Q: What is the target?

A: A cyanobacterial pentapeptide repeat-containing protein, or possibly one domain of it.

Q: Here is its sequence: MDAKEILGLYATGQRNFRLKDLKNLVLSHATLNGADFTGANLSGCDLSYSDLTNANLNWTNLKGSNLTGAHMRGAKMPDGRIHNDRMESANYLGT

And the starting binder, a nanobody: QVQLVESGGGLVQAGDSLRLSCAASGLTFSRYTMGWFRQAPGREREFVASIRRSGSTDYGTDSVKGRFAISRDNAKNTMYLQMNSLKPEDTAVYYCAAIPEGGGLDEDIYWGQGTQVTVSS

The predicted pose of the binder on its target:
Amino acid sequence: MDAKEILGLYATGQRNFRLKDLKNLVLSHATLNGADFTGANLSGCDLSYSDLTNANLNWTNLKGSNLTGAHMRGAKMPDGRIHNDRMESANYLGT
Amino acid sequence: QVQLVESGGGLVQAGDSLRLSCAASGLTFSRYTMGWFRQAPGREREFVASIRRSGSTDYGTDSVKGRFAISRDNAKNTMYLQMNSLKPEDTAVYYCAAIPEGGGLDEDIYWGQGTQVTVSS
Repeated sequence: MDAKEILGLYATGQRNFRLKDLKNLVLSHATLNGADFTGANLSGCDLSYSDLTNANLNWTNLKGSNLTGAHMRGAKMPDGRIHNDRMESANYLGT
Repeated sequence: QVQLVESGGGLVQAGDSLRLSCAASGLTFSRYTMGWFRQAPGREREFVASIRRSGSTDYGTDSVKGRFAISRDNAKNTMYLQMNSLKPEDTAVYYCAAIPEGGGLDEDIYWGQGTQVTVSS
């Protein structure tokens, strides 16, 4: 599945992207609020400046991904914690 | 190194119960979010349940919620999945998984080798 497919499906109302292989995709500036990526492989993705508000990222692989400027308020993070929207930088997941 | 070893799988009849165990070694168990996934033949791996350090739980689908209960015993470095009212569609290999809480983007997810659960009708 490529970035064009994901964004097209999202635009039609699809929110379920669970356990998909989505590695190395360019999804910068994407509208993905409320999307369910539970268990998806998002490694190497460019998610910079994307709207991930209330997205489910639980159990995702985000290794090597870029989250600079992403909006993640209310997102469920890979470890299951709910993110407070206090991060403006890509290096979040350590605080 | 980190090892996750599942046990408790087997062949059962529809309506039966099973309890799966996941014994962990090589990690500080109490610092990990633990989870169960499953994969039926010819299907993609599916999220079943997760339990955080706090004891907070999540379940993958409504059909699992209410029938399955995830728990952990940090003193024993063991996570459990109690599976009640089993159905043939629960037939799968069940995998234990672990992810450190509070890790950075580069943290690995650890996986067990799986235990087979077969539910005959």

Where does it sit?

A: Around the target's W59, which the binder surrounds with T33, F37, F47, S50, A97, I99 and I109, numbering sequentially along each chain. The binder's CDR3 loop also reaches the target's L62, K63, P78 and D79. All structures and binding outcomes here are computed, not measured.

Q: Each step mutates the working design, the best so far. Does G104P+L105M hurt binding?

A: No, it is predicted to help, and becomes the working design. In CDR3, M105 keeps leucine's contacts with target L62 and L67, gives up L93, and adds M72, M77, P78 and Y92. P104 rests against target T95, and the backbone hydrogen bond to target K63 passes from binder position 105 to D106. Flexible methionine may fill this hydrophobic pocket better while proline steadies the loop, but their contributions aren't separated.

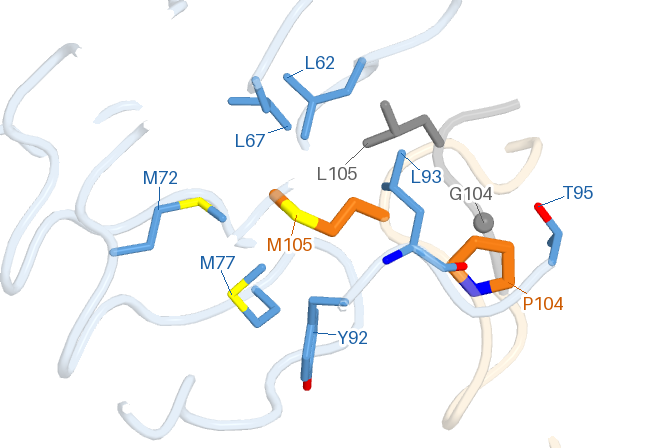
G104P+L105M near target L62, L67, M77, Y92 and T95, with old side chains gray, new ones orange and target residues blue. These views use one predicted model apiece and draw its polar contacts as dashes; a bond that most other predictions lack is treated as absent in the text.

Q: If we swap in P100Y, does the binder hold on differently?

A: Yes, it is predicted to hold on better, so Y100 is carried forward. Both residues only graze target D79, so the contacts don't explain this CDR3 gain.

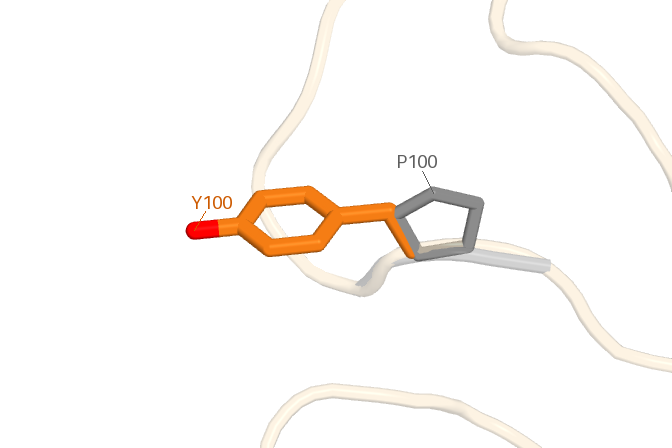
P100Y, with no target residue close enough to draw.

Q: Does S50G+D58Y make a weaker binder?

A: Yes, much weaker in the prediction. In CDR2, G50 loses serine's hydrogen bond and packing with target W59. Y58 trades a salt bridge with target K76 for hydrogen bonds to target N58 and W59. Removing a side chain beside the central tryptophan is a plausible cause.

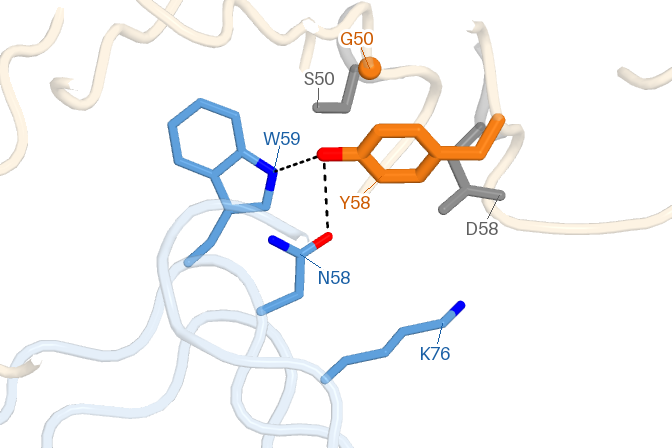
S50G+D58Y near target N58, W59 and K76.

Q: Does it bind better with I99K+M105F?

A: No, far worse, as modelled. K99 touches the same target residues as isoleucine, W59, P78 and D79, but brings charge into a largely nonpolar spot. Rigid F105 leaves target L62 and L67, shifting toward M87 and N91. Either could be costly.

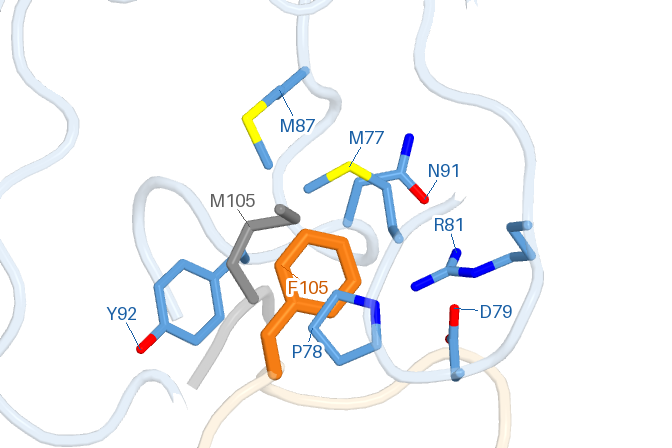
M105F near target M77, P78, M87, N91 and Y92.

Q: I need something at least as good as the working design. Does S50R+R52H clear that bar?

A: No, it is predicted to fall far short, and no reliable complex emerges. Arginine may be too long for serine's place against target W59, and histidine may not reach target G80 and R81 as R52 does.

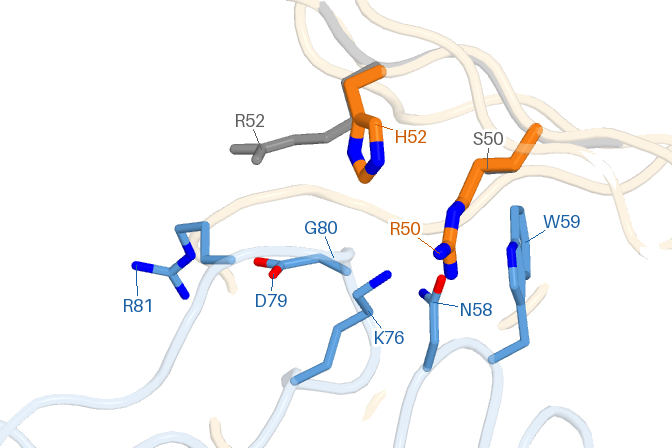
S50R+R52H laid onto the earlier pose, near target W59, G80 and R81.

Q: How would I99P change engagement?

A: It greatly weakens predicted engagement. The binder sits differently, and P99 touches target W59 but no longer P78 or D79. This lone mutation suggests that isoleucine's reach, or the backbone shape it allows, helps position CDR3.

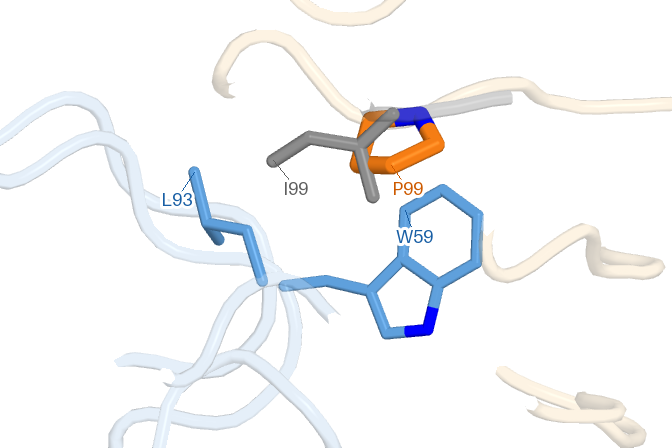
I99P near target W59 and L93, with the old binder laid onto the new pose.

Q: Does E107D hurt binding?

A: No, predicted binding is essentially unchanged, and the working design keeps E107. This CDR3 glutamate has no lasting target contact, and the equally charged aspartate only brushes target K63.

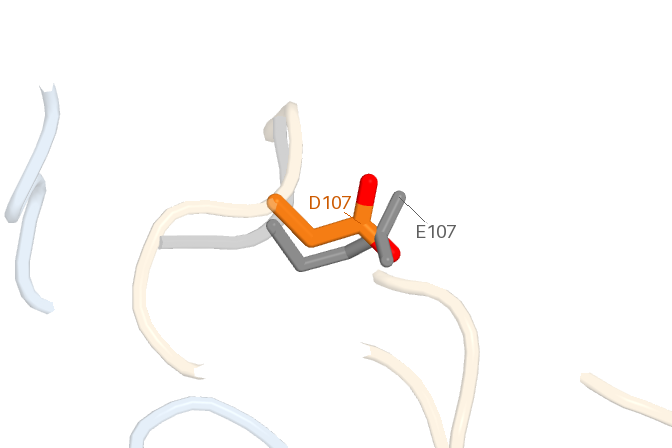
E107D, with no target residue near enough to show.

Q: With G102N+G103K, is the hold any different?

A: Yes, the modelled hold is far weaker. N102 keeps the backbone hydrogen bond to target D79 and adds a bond to R81, but K103 loses glycine's backbone bond to that arginine. The binder's M105 also slips off target M77 and P78. This stretch of CDR3 may need glycine's flexibility.

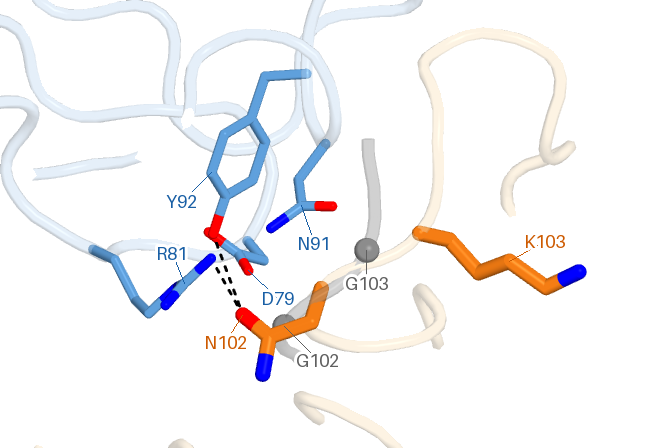
G102N+G103K near target D79, R81, N91 and Y92.

Q: Could you tell me whether T33V+Y100P weakens it?

A: It does, greatly, by prediction. In CDR1, V33 still lies against target W59 but lacks the hydroxyl that bonds to D79's backbone. P100 still just skims that aspartate, though it undoes an earlier gain. Both losses probably count.

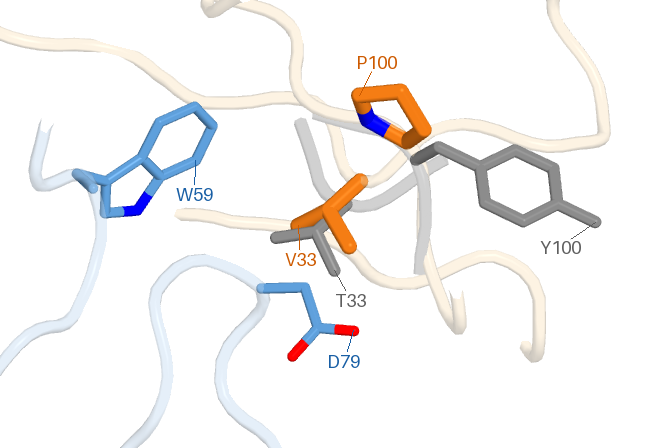
T33V+Y100P near target W59 and D79.

Q: Is binding better with D58N+I109L?

A: No, it is predicted to be far worse, with no dependable placement. The binder loses the charge that pairs with target K76, and leucine reshapes a CDR3 contact with target W59. Which matters more is unclear.

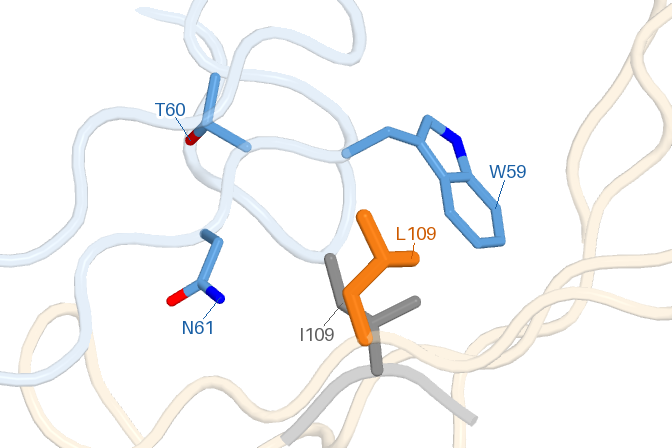
I109L near target W59, T60 and N61.

Q: Does I99E at least match the working design?

A: No, it falls far short in the prediction, with no convincing complex. Glutamate would put negative charge against target W59 and P78 and beside the acidic D79, where nonpolar isoleucine seems better suited.

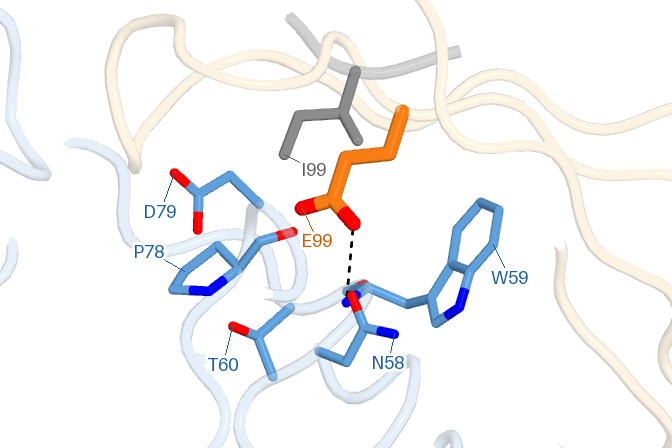
I99E near target W59, P78 and D79.

Q: What does S50D+D58W do to engagement?

A: It strengthens predicted engagement, and both mutations join the working design. D50 preserves serine's hydrogen bond and packing with target W59. W58 gives up the salt bridge to target K76 and lays its broad ring against target T38 and N58. That bridge is therefore dispensable in this pairing, which hints that glycine was the larger problem in S50G+D58Y.

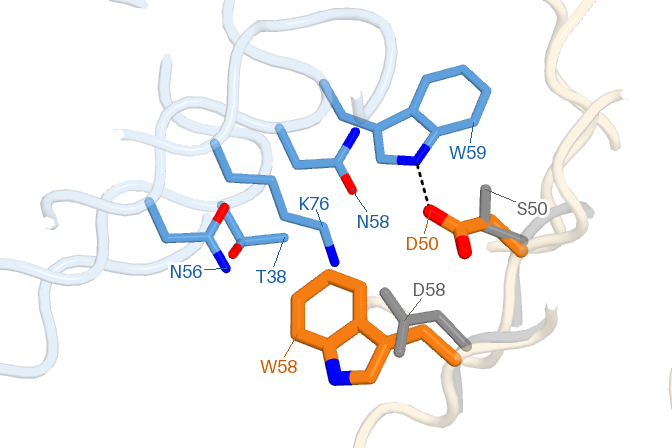
S50D+D58W near target T38, N58, W59 and K76.

Q: Does G35K+D108I hurt binding?

A: Yes, it is expected to hurt badly, and the binder finds no reliable position. G35 in CDR1 lies just by target W59, where lysine may not fit, and I108 in CDR3 cannot form aspartate's salt bridge with target K63.

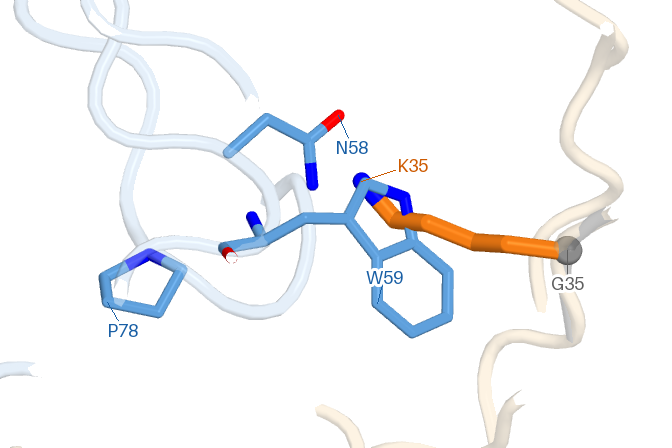
G35K laid onto the earlier pose, near target N58, W59 and P78.

Q: Does swapping in T33K+G103D alter the hold?

A: Yes, the binder is predicted to lose some hold. K33 keeps threonine's contacts and adds hydrogen bonds to target N58 and P78's backbone. However, D103 loses the backbone bond to target R81, and the binder's W58 comes off target T38 and N58. The new bonds apparently don't make up for these losses.

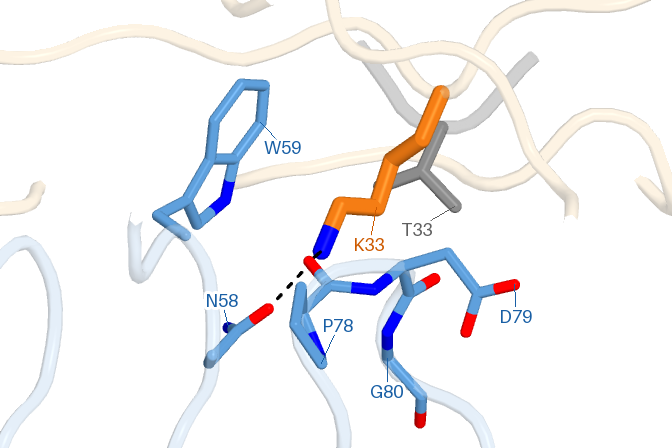
T33K near target N58, W59, P78 and D79.

Q: Would T33S make it a weaker binder?

A: Not weaker, just about equivalent in the prediction, so T33 stays. Serine retains the contact with target W59 and the hydrogen bond to D79's backbone. Taken with the valine variant, this suggests the hydroxyl matters more than threonine's methyl group.

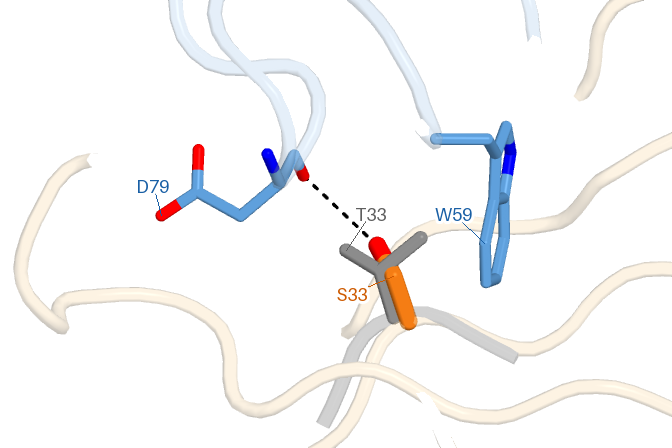
T33S near target W59 and D79.

Q: Does it bind better with G35N+D106V?

A: No, far worse by prediction, without a trustworthy complex. Asparagine may crowd target W59. Valine replaces a CDR3 aspartate that lies against target K63 and G94, removing negative charge beside the lysine. Either could be responsible.

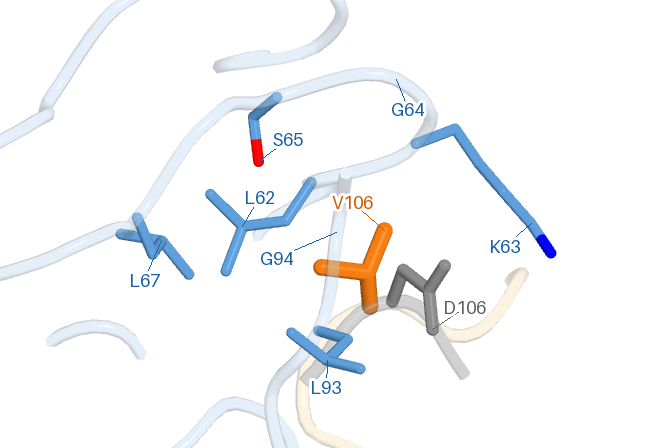
D106V laid onto the earlier pose, near target K63, L93 and G94.

Q: Which design is best overall?

A: The one carrying S50D+D58W+P100Y+G104P+L105M. It is predicted to bind far better than the start, with a confidently modelled interface.

Its sequence is: QVQLVESGGGLVQAGDSLRLSCAASGLTFSRYTMGWFRQAPGREREFVADIRRSGSTWYGTDSVKGRFAISRDNAKNTMYLQMNSLKPEDTAVYYCAAIYEGGPMDEDIYWGQGTQVTVSS

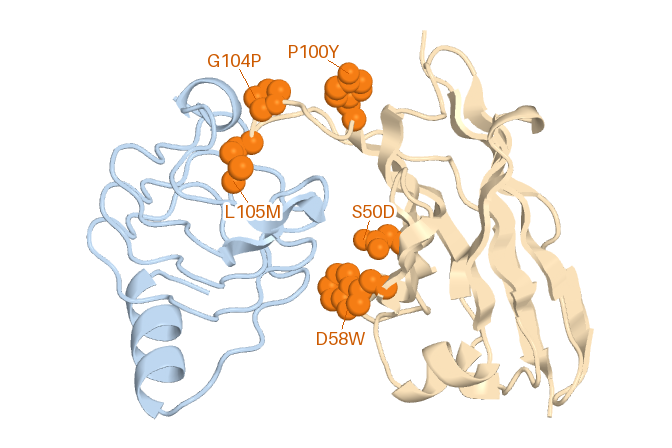
The final complex, with the target pale blue, the binder pale orange and the changed side chains as orange spheres.

Q: What does this target want from a binder?

A: The predictions favor a close-fitting cradle for target W59: aromatic F37 and F47, small A97, and nonpolar I99 and I109. They also favor a short hydrogen-bonding side chain at binder position 50, and threonine or serine at 33 to bond with target D79's backbone.

Beyond that cradle, they favor flexible, hydrophobic M105 against target L62, L67, M77, P78 and Y92, alongside P104, and W58 against target T38 and N58, paired with D50. The best design keeps R52 by target G80 and R81, glycines 102 and 103 bonding to target D79 and R81, and acidic D106 and D108 by target K63. Y100 helps for unclear reasons, while position 107 accepts either acid.

The clearest things to avoid are proline and glutamate at binder position 99. Enlarging G35 or G103, putting glycine or arginine at 50, and removing the acids near target K63 also look unfavorable, though each of those appears only alongside another mutation.